# Recognizing the Tepsin ENTH domain with a helical minibinder

This site on the ENTH domain of mouse Tepsin, an accessory subunit of the AP-4 complex, posed a problem of mixed chemistry. Exposed leucines and a proline formed a nonpolar strip along one helix, with arginines near both ends. A partner had to cover that strip while compensating nearby polar groups for any water it displaced.

Target sequence: RDRLSFLHRLPILLKGTSDDSIPCPGYLFEEIAKISHESLGSSQCLLEYLLNRLDSSSGHVKLKVLKILLYLCGHGSSSFLLILRRNSALIQEATAFSGPPDPLHGNSLYQKVRAAAQDLGSTLFSDAVPQPPS

Starting minibinder, 93 residues: MSEYEKLGRKIAKELLDEFREALKEANLDEGQKREVFNVAKEAAEELLEEYPKKPTKAGEILADGLVKYFKKNGFPGADEFERKLEAILEKYA

Folding the sequences together gives this model.
């Protein structure tokens, strides 16, 4: 019953990937990592959710998802990391994320998204295993 | 498809349709509502596979999960939503 259990985990994911400029709180990163350790099915559900949100037109949502994925490289399960590496197309697309200048923020959000995607790509495909920030 | 499968899909569809309607009042953006509904739909498919010859049992478990999700999040209309799901289940009892 991984899908039914995942439904009850969604509140923390919805809060952590909201379409606003408020950063995802650190405790949510830890709770999200716990989901990846529950089962292979939970890791598949988690990745599917995060990739669907990464495909959002919102740079705020994209940035939050990329930061969560980067955290999971160091703190998520090995099963999650394996599945993520096999599904990296949307990450590569995010390295080129752009658009017209935001009237309030200019190009800063696009630059942050691209930088986060580049960091994630380097972490996923480097010879060095990502280490959790401390 | 078997008569069990047809009944199970019918019950699940009715429960999910009510869930989608109830979510319209939730404090979620449209992308979030879509993802919540997608997970609920996948949970229904999972339950129908787990109980291929017990579609009313699968429906009961799905309805319980949807109501618990709704109440845990404090979404408006939880009591009415619960009553609607109970009425659906009673129709197939």
């Amino acid at each position: 019953r991984d899908r039914l259990s995942f439904l009850h985990r969604l509140p923390i994911l919805l809060k952590g990937t909201s379409d606003d400029s408020i950063p995802c709180p650190g405790y949510l990163f830890e709770e999200i990592a716990k989901i990846s350790h529950e089962s292979l099915g939970s890791s598949q559900c988690l990745l599917e959710y995060l990739l669907n949100r990464l495909d959002s037109s919102s740079g705020h949502v994209k940035l939050k998802v990329l930061k969560i994925l980067l955290y999971l490289c160091g703190h998520g399960s090995s099963s999650f990391l394996l599945i993520l590496r096999r599904n990296s197309a949307l990450i590569q697309e995010a390295t080129a994320f752009s658009g017209p200048p935001d009237p309030l923020h200019g190009n800063s959000l696009y630059q942050k998204v691209r930088a986060a995607a580049q960091d994630l790509g380097s972490t996923l495909f480097s010879d060095a295993v990502p280490q959790p920030p401390s | 498809m078997s008569e069990y499968e047809k009944l199970g899909r019918k019950i699940a569809k009715e429960l999910l349709d009510e869930f989608r309607e109830a979510l319209k009042e939730a404090n979620l953006d449209e992308g979030q509502k879509r993802e919540v509904f997608n997970v609920a739909k996948e949970a229904a498919e999972e339950l129908l596979e787990e109980y291929p010859k017990k579609p009313t049992k699968a429906g009961e478990i799905l309805a319980d999960g949807l109501v618990k999700y709704f109440k845990k999040n404090g979404f408006p209309g939880a009591d009415e939503f619960e009553r609607k799901l109970e009425a659906i289940l009673e129709k197939y009892a």

All structures and binding outcomes described here came from computational prediction, and none was measured. Each step made a change to the running best, initially the starting design, whose second and third helices faced the target.

## Step 1: L47S

L47S replaced a leucine in binder helix 2 that rested against target R1. The sequence containing it was predicted to bind about as tightly as the start and was set aside. Serine made no lasting contact, which suggested that the leucine's packing was dispensable.

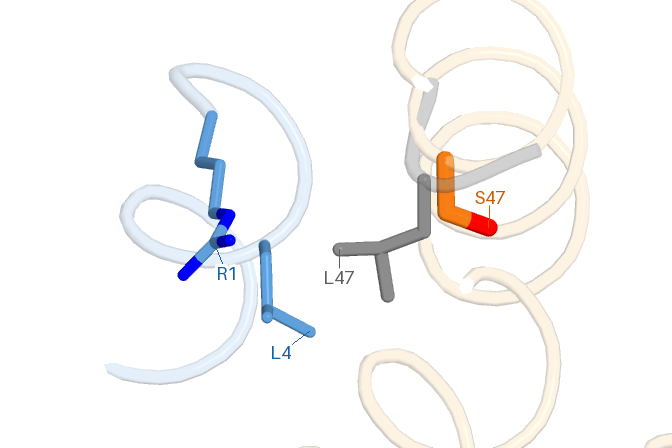
L47S near target R1 and L4, with the old side chain in gray, the new one in orange and target residues in blue. Dashes in these pictures mark polar contacts in a single prediction; the description keeps to bonds found in a majority of the models.

## Step 2: E42W

Binder E42, in helix 2, formed a salt bridge with target R3 but lay near the like charge of target E48. With E42W swapped in, the design ended up a weaker predicted binder and was dropped. Tryptophan lay against target R3, Q44 and C45, while binder V36 lost contact with target L14, and binder Y69 with target P11. The bulky ring may have disturbed packing farther along the interface.

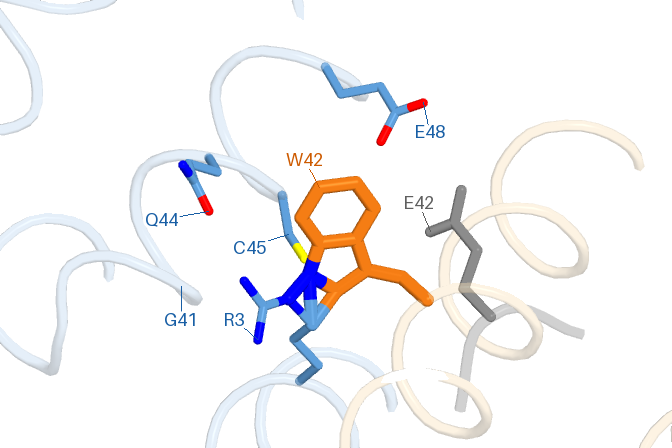
E42W with target R3, Q44, C45 and E48.

## Step 3: A43E

A43E put glutamate in helix 2 where an alanine methyl group met target R3 and L4. The variant showed a large loss of predicted affinity and was rejected. No reliable bound arrangement emerged, probably because this close approach left no room for a longer, charged side chain.

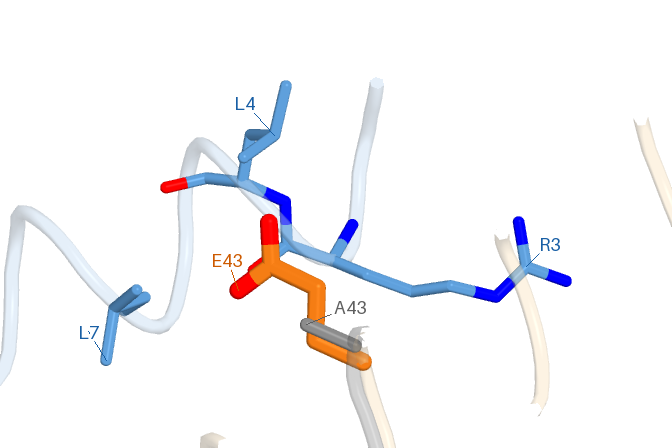
A43E with target R3, L4 and L7.

## Step 4: N73I

N73I replaced an asparagine in binder helix 3 that only grazed target P11. The variant's computed affinity rose above that of the start, and it became the running best. Isoleucine packed against the proline, whose nonpolar ring plausibly preferred a hydrocarbon neighbor to an amide. Hydrogen bonds also appeared between binder E46 and the backbone of target L4, and between the backbone of binder G65 and target H8.

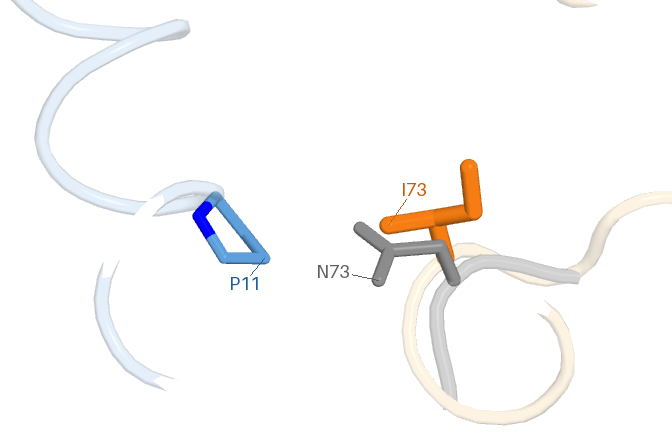
N73I beside target P11.

## Step 5: K72D

K72D reversed the charge of a helix 3 lysine that hydrogen-bonded to the backbone of target H8. The resulting sequence was modelled as binding with essentially unchanged tightness, so lysine stayed. Aspartate scarcely reached the histidine, implying that the original bond contributed little, perhaps because water could substitute for it.

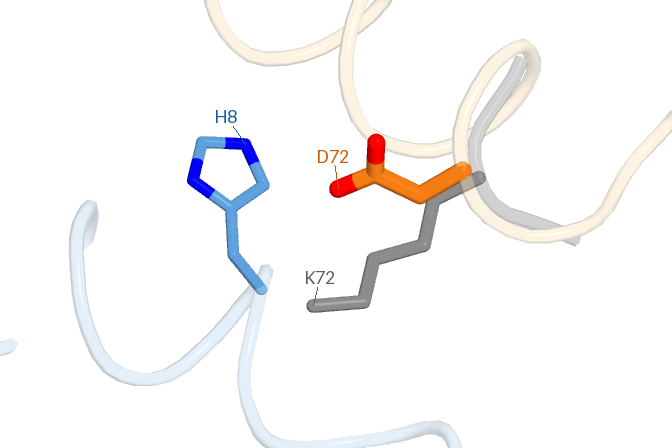
K72D beside target H8.

## Step 6: E35I

Binder E35, in helix 2, lay against target Y49, N52 and R53 and hydrogen-bonded to the asparagine. Introducing E35I left predicted binding much like that of the running best, and the change was not kept. Isoleucine retained the same neighbors without the hydrogen bond, so covering this patch may have mattered more than polarity.

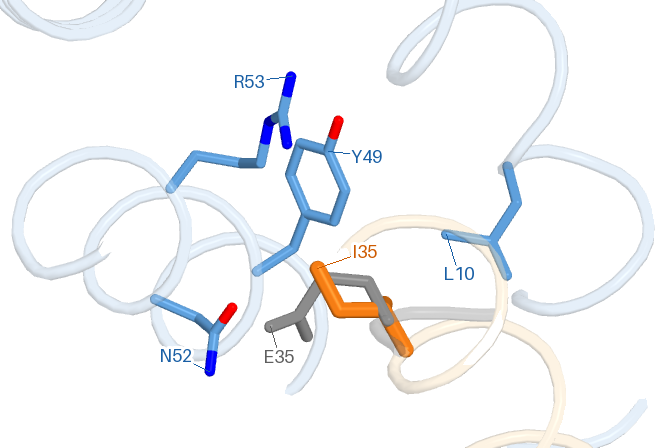
E35I with target L10, Y49, N52 and R53.

## Step 7: E50W

E50W replaced a glutamate at the end of helix 2 that leaned on target R1 and formed a salt bridge with it. Predicted affinity fell, and the variant was discarded. Tryptophan found no stable partner, and binder Y51 and I61 also lost their contacts with that arginine. The glutamate had probably helped hold the flexible arginine among these neighbors.

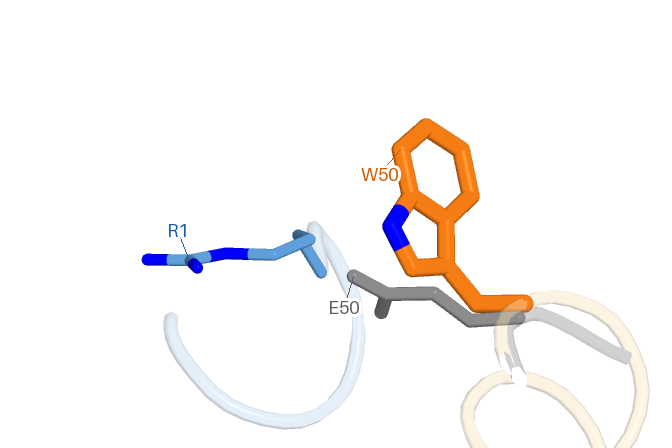
E50W beside target R1.

## Step 8: L66H

L66H altered a helix 3 leucine at the margin of contact with target L7. The variant's affinity was predicted to exceed that of the running best, and the change was carried forward with N73I. Histidine touched the same target leucine just as lightly, and the contacts did not explain the gain.

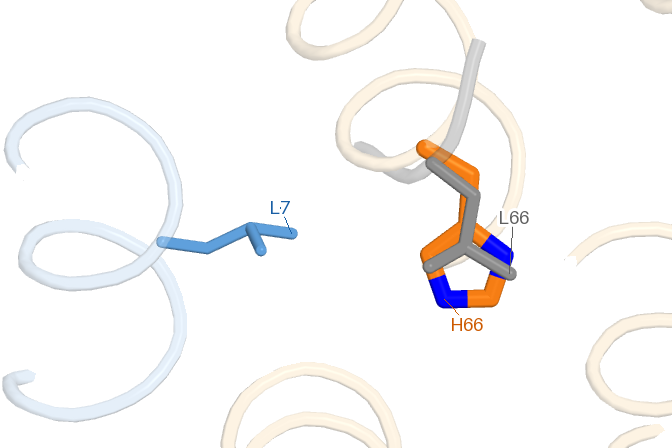
L66H near target L7.

## Step 9: E50Q

E50Q exchanged the helix 2 glutamate paired with target R1 for a neutral amide of similar size. This sequence was predicted to bind more loosely, and glutamate was retained. Glutamine merely brushed the arginine, against which binder E46 and L47 no longer packed. Since both glutamine and tryptophan fell short, negative charge seemed to be the useful property here.

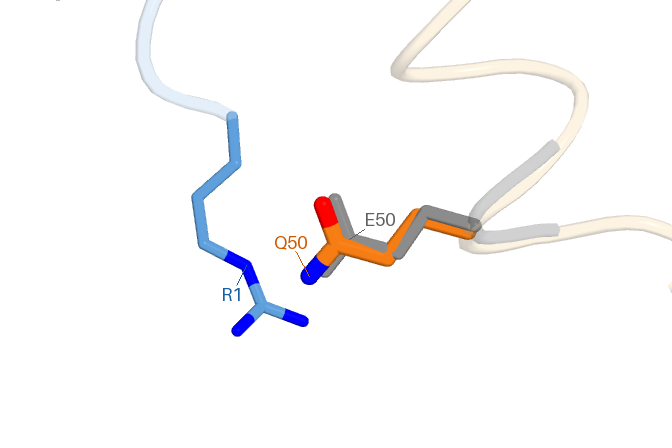
E50Q beside target R1.

## Step 10: V39I

Binder V39, in helix 2, sat against target F6, L7 and L10. With V39I in place, the design was expected to bind much like the running best, which stayed as it was. Isoleucine met the same residues, so this nonpolar patch apparently accommodated an extra carbon without rewarding it.

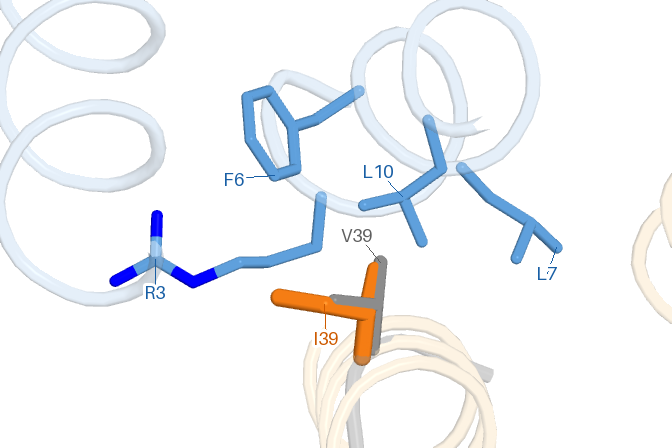
V39I with target R3, F6, L7 and L10.

## Step 11: Y51Q

Y51Q replaced a tyrosine in the loop after helix 2 that hydrogen-bonded to target R1. The result was a steep loss of predicted affinity, and the change was rejected. The binder could not be placed with confidence. Glutamine can also form hydrogen bonds, so the ring's reach, rigidity or support of the binder's own fold may have been what was missing.

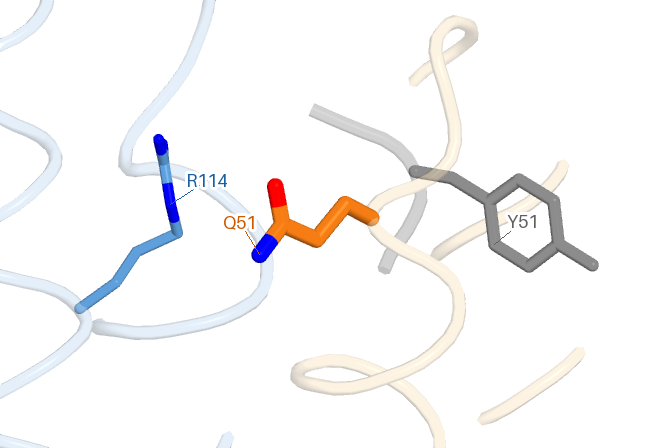
Y51Q with target R114, the old binder superimposed on the new pose.

## Step 12: Y69F

Y69F removed the hydroxyl from a helix 3 tyrosine lying across target L7 and P11. The variant's computed affinity edged slightly above the running best, and the change joined N73I and L66H. Phenylalanine kept both contacts and reached target L14, suggesting that a less polar ring settled better on the strip. Binder L28 also met target L14 and binder D29 paired with target R53, although binder G65 lost its hydrogen bond to target H8.

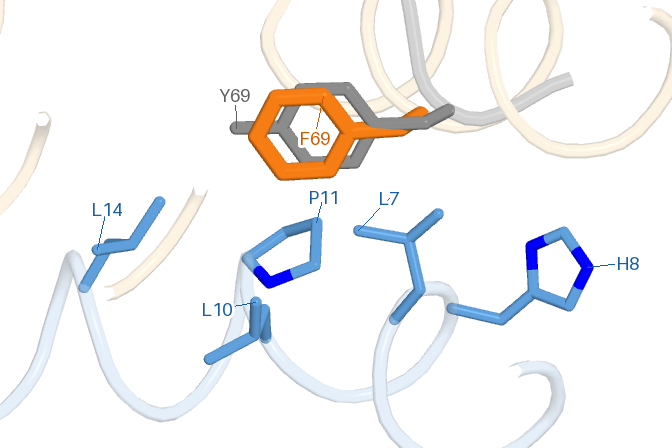
Y69F with target L7, H8, L10, P11 and L14.

## Step 13: K53D

K53D reversed the charge of a binder loop lysine that had no persistent target contact. The sequence containing it was predicted to bind about equally tightly and was not adopted. Aspartate likewise found no partner, consistent with a position outside the interface.

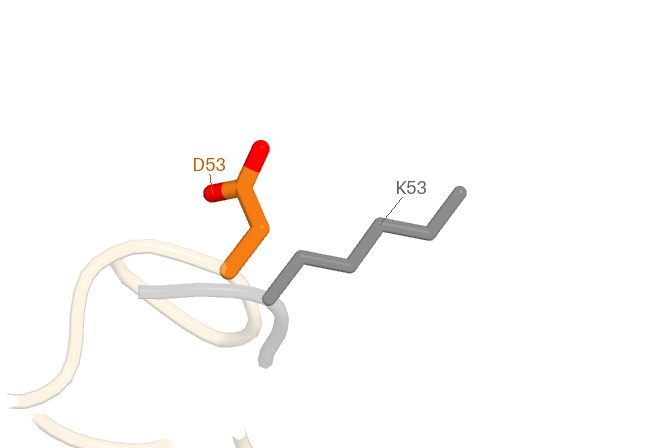
K53D, with no target residue near enough to be drawn.

## Step 14: E42Y

E42Y replaced the helix 2 glutamate that paired with target R3 near target E48. After the swap, modelled binding ended up comparable to the running best, and glutamate stayed. Tyrosine packed against target R3, while binder E50 and Y51 lost their polar links to target R1. The salt bridge to target R3 thus seemed replaceable, and tryptophan's earlier penalty more likely reflected size or shape than lost charge.

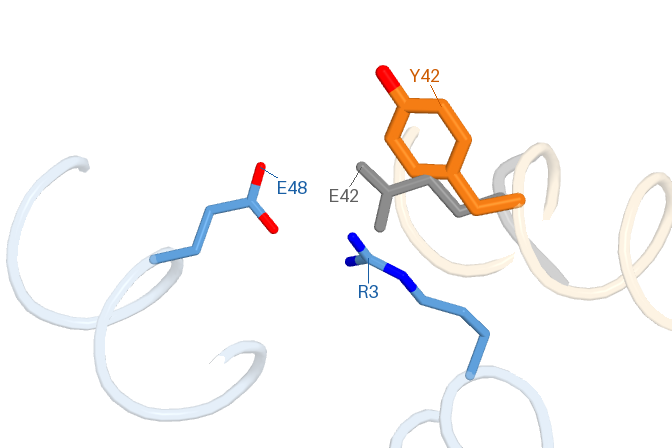
E42Y with target R3 and E48.

## Step 15: E46I

E46I replaced a helix 2 glutamate that lay against target R1 and R3 and hydrogen-bonded to the backbone of target D2, R3 and L4. The variant suffered a large drop in predicted affinity and was discarded. Isoleucine held no steady contact, and the binder shifted on the target. Backbone NH groups at the start of a helix lack partners within it, and the carboxylate had probably capped them as no hydrocarbon could.

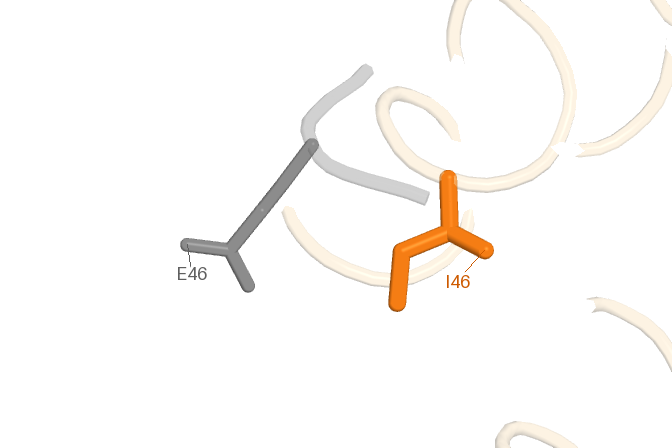
E46I, with the old binder superimposed on the new pose and no target residue near enough to be drawn.

## Step 16: K68S

K68S shortened a helix 3 lysine that rested on target H8. The variant's expected affinity stayed roughly level with the running best, and lysine was retained. Serine hydrogen-bonded to the histidine, as did binder K72, so new polar contacts may have offset the lost packing.

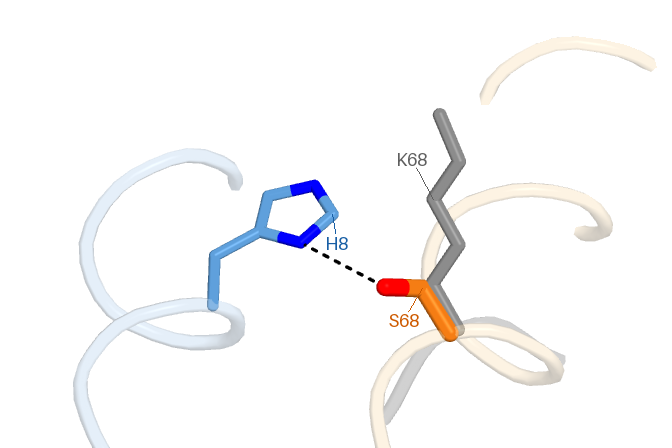
K68S beside target H8.

## Step 17: Q32E

Q32E placed a charge in helix 2 where glutamine touched target L14 and R53 and hydrogen-bonded to that leucine's backbone. The sequence was predicted to bind with about the same tightness and was set aside. Glutamate kept both neighbors and traded the hydrogen bond for a salt bridge with target R53, apparently an even exchange.

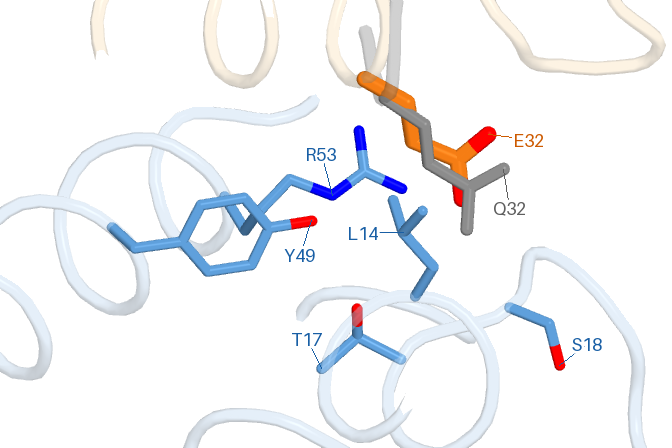
Q32E with target L14, T17, S18, Y49 and R53.

## Step 18: G65F

Binder G65, in helix 3, made only glancing contact with target L4, L7 and H8. Swapping in G65F left predicted binding similar to the running best, and glycine remained. The ring packed against target L4 and H8, but binder E46 lost its hydrogen bond to target L4, and binder E50 and Y51 lost their polar links to target R1. These effects may have cancelled.

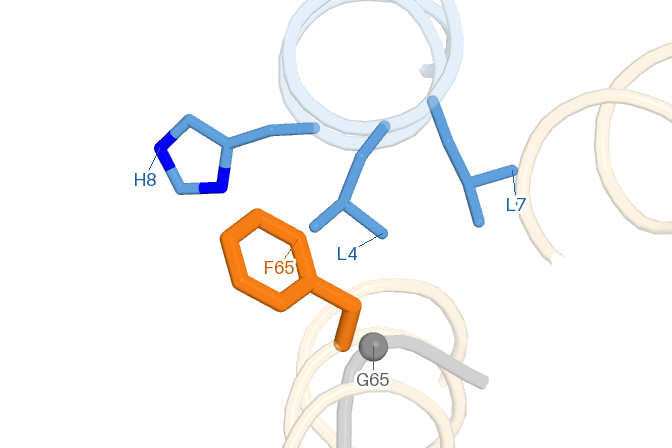
G65F with target L4, L7 and H8.

## The L66H/Y69F/N73I design

The best design of the series carried L66H/Y69F/N73I, all in helix 3. It ranked far above the start in predicted binding, and its interface was modelled with confidence.

Final sequence: MSEYEKLGRKIAKELLDEFREALKEANLDEGQKREVFNVAKEAAEELLEEYPKKPTKAGEILADGHVKFFKKIGFPGADEFERKLEAILEKYA

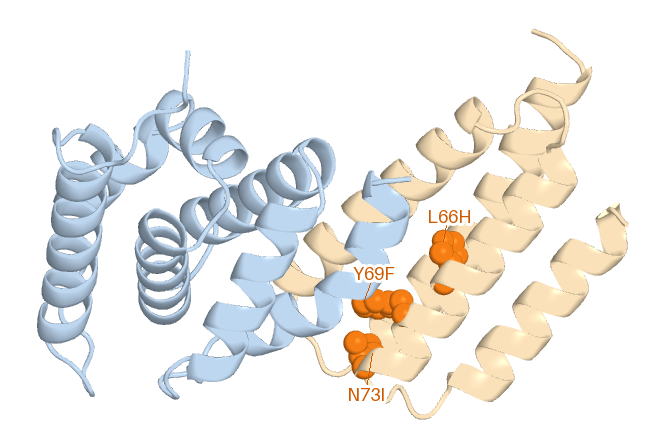
The whole final complex, with the target in pale blue, the binder in pale orange and the side chains of L66H/Y69F/N73I as orange spheres.

## What the target asked of a binder

Around target R1 to L4, the predictions favored specific chemistry: glutamate at binder position 46 to accept backbone hydrogen bonds, a small alanine at 43, and glutamate at 50 and tyrosine at 51 beside target R1. The last two residues seemed to matter beyond their individual bonds, which disappeared in some variants without a net penalty.

Along the strip of target L7, L10, P11 and L14, the predictions favored nonpolar cover, supplied by binder V36, valine or isoleucine at 39, phenylalanine at 69 and isoleucine at 73. Histidine was preferred to leucine at binder position 66 for no evident reason, while positions 32, 35, 47, 53, 65, 68 and 72 tolerated the alternatives tried.

The binder changes to avoid, on these predictions, were tryptophan at 42, a neutral residue at 50 and, above all, a long charged side chain at 43, a hydrocarbon at 46 or glutamine in place of the ring at 51.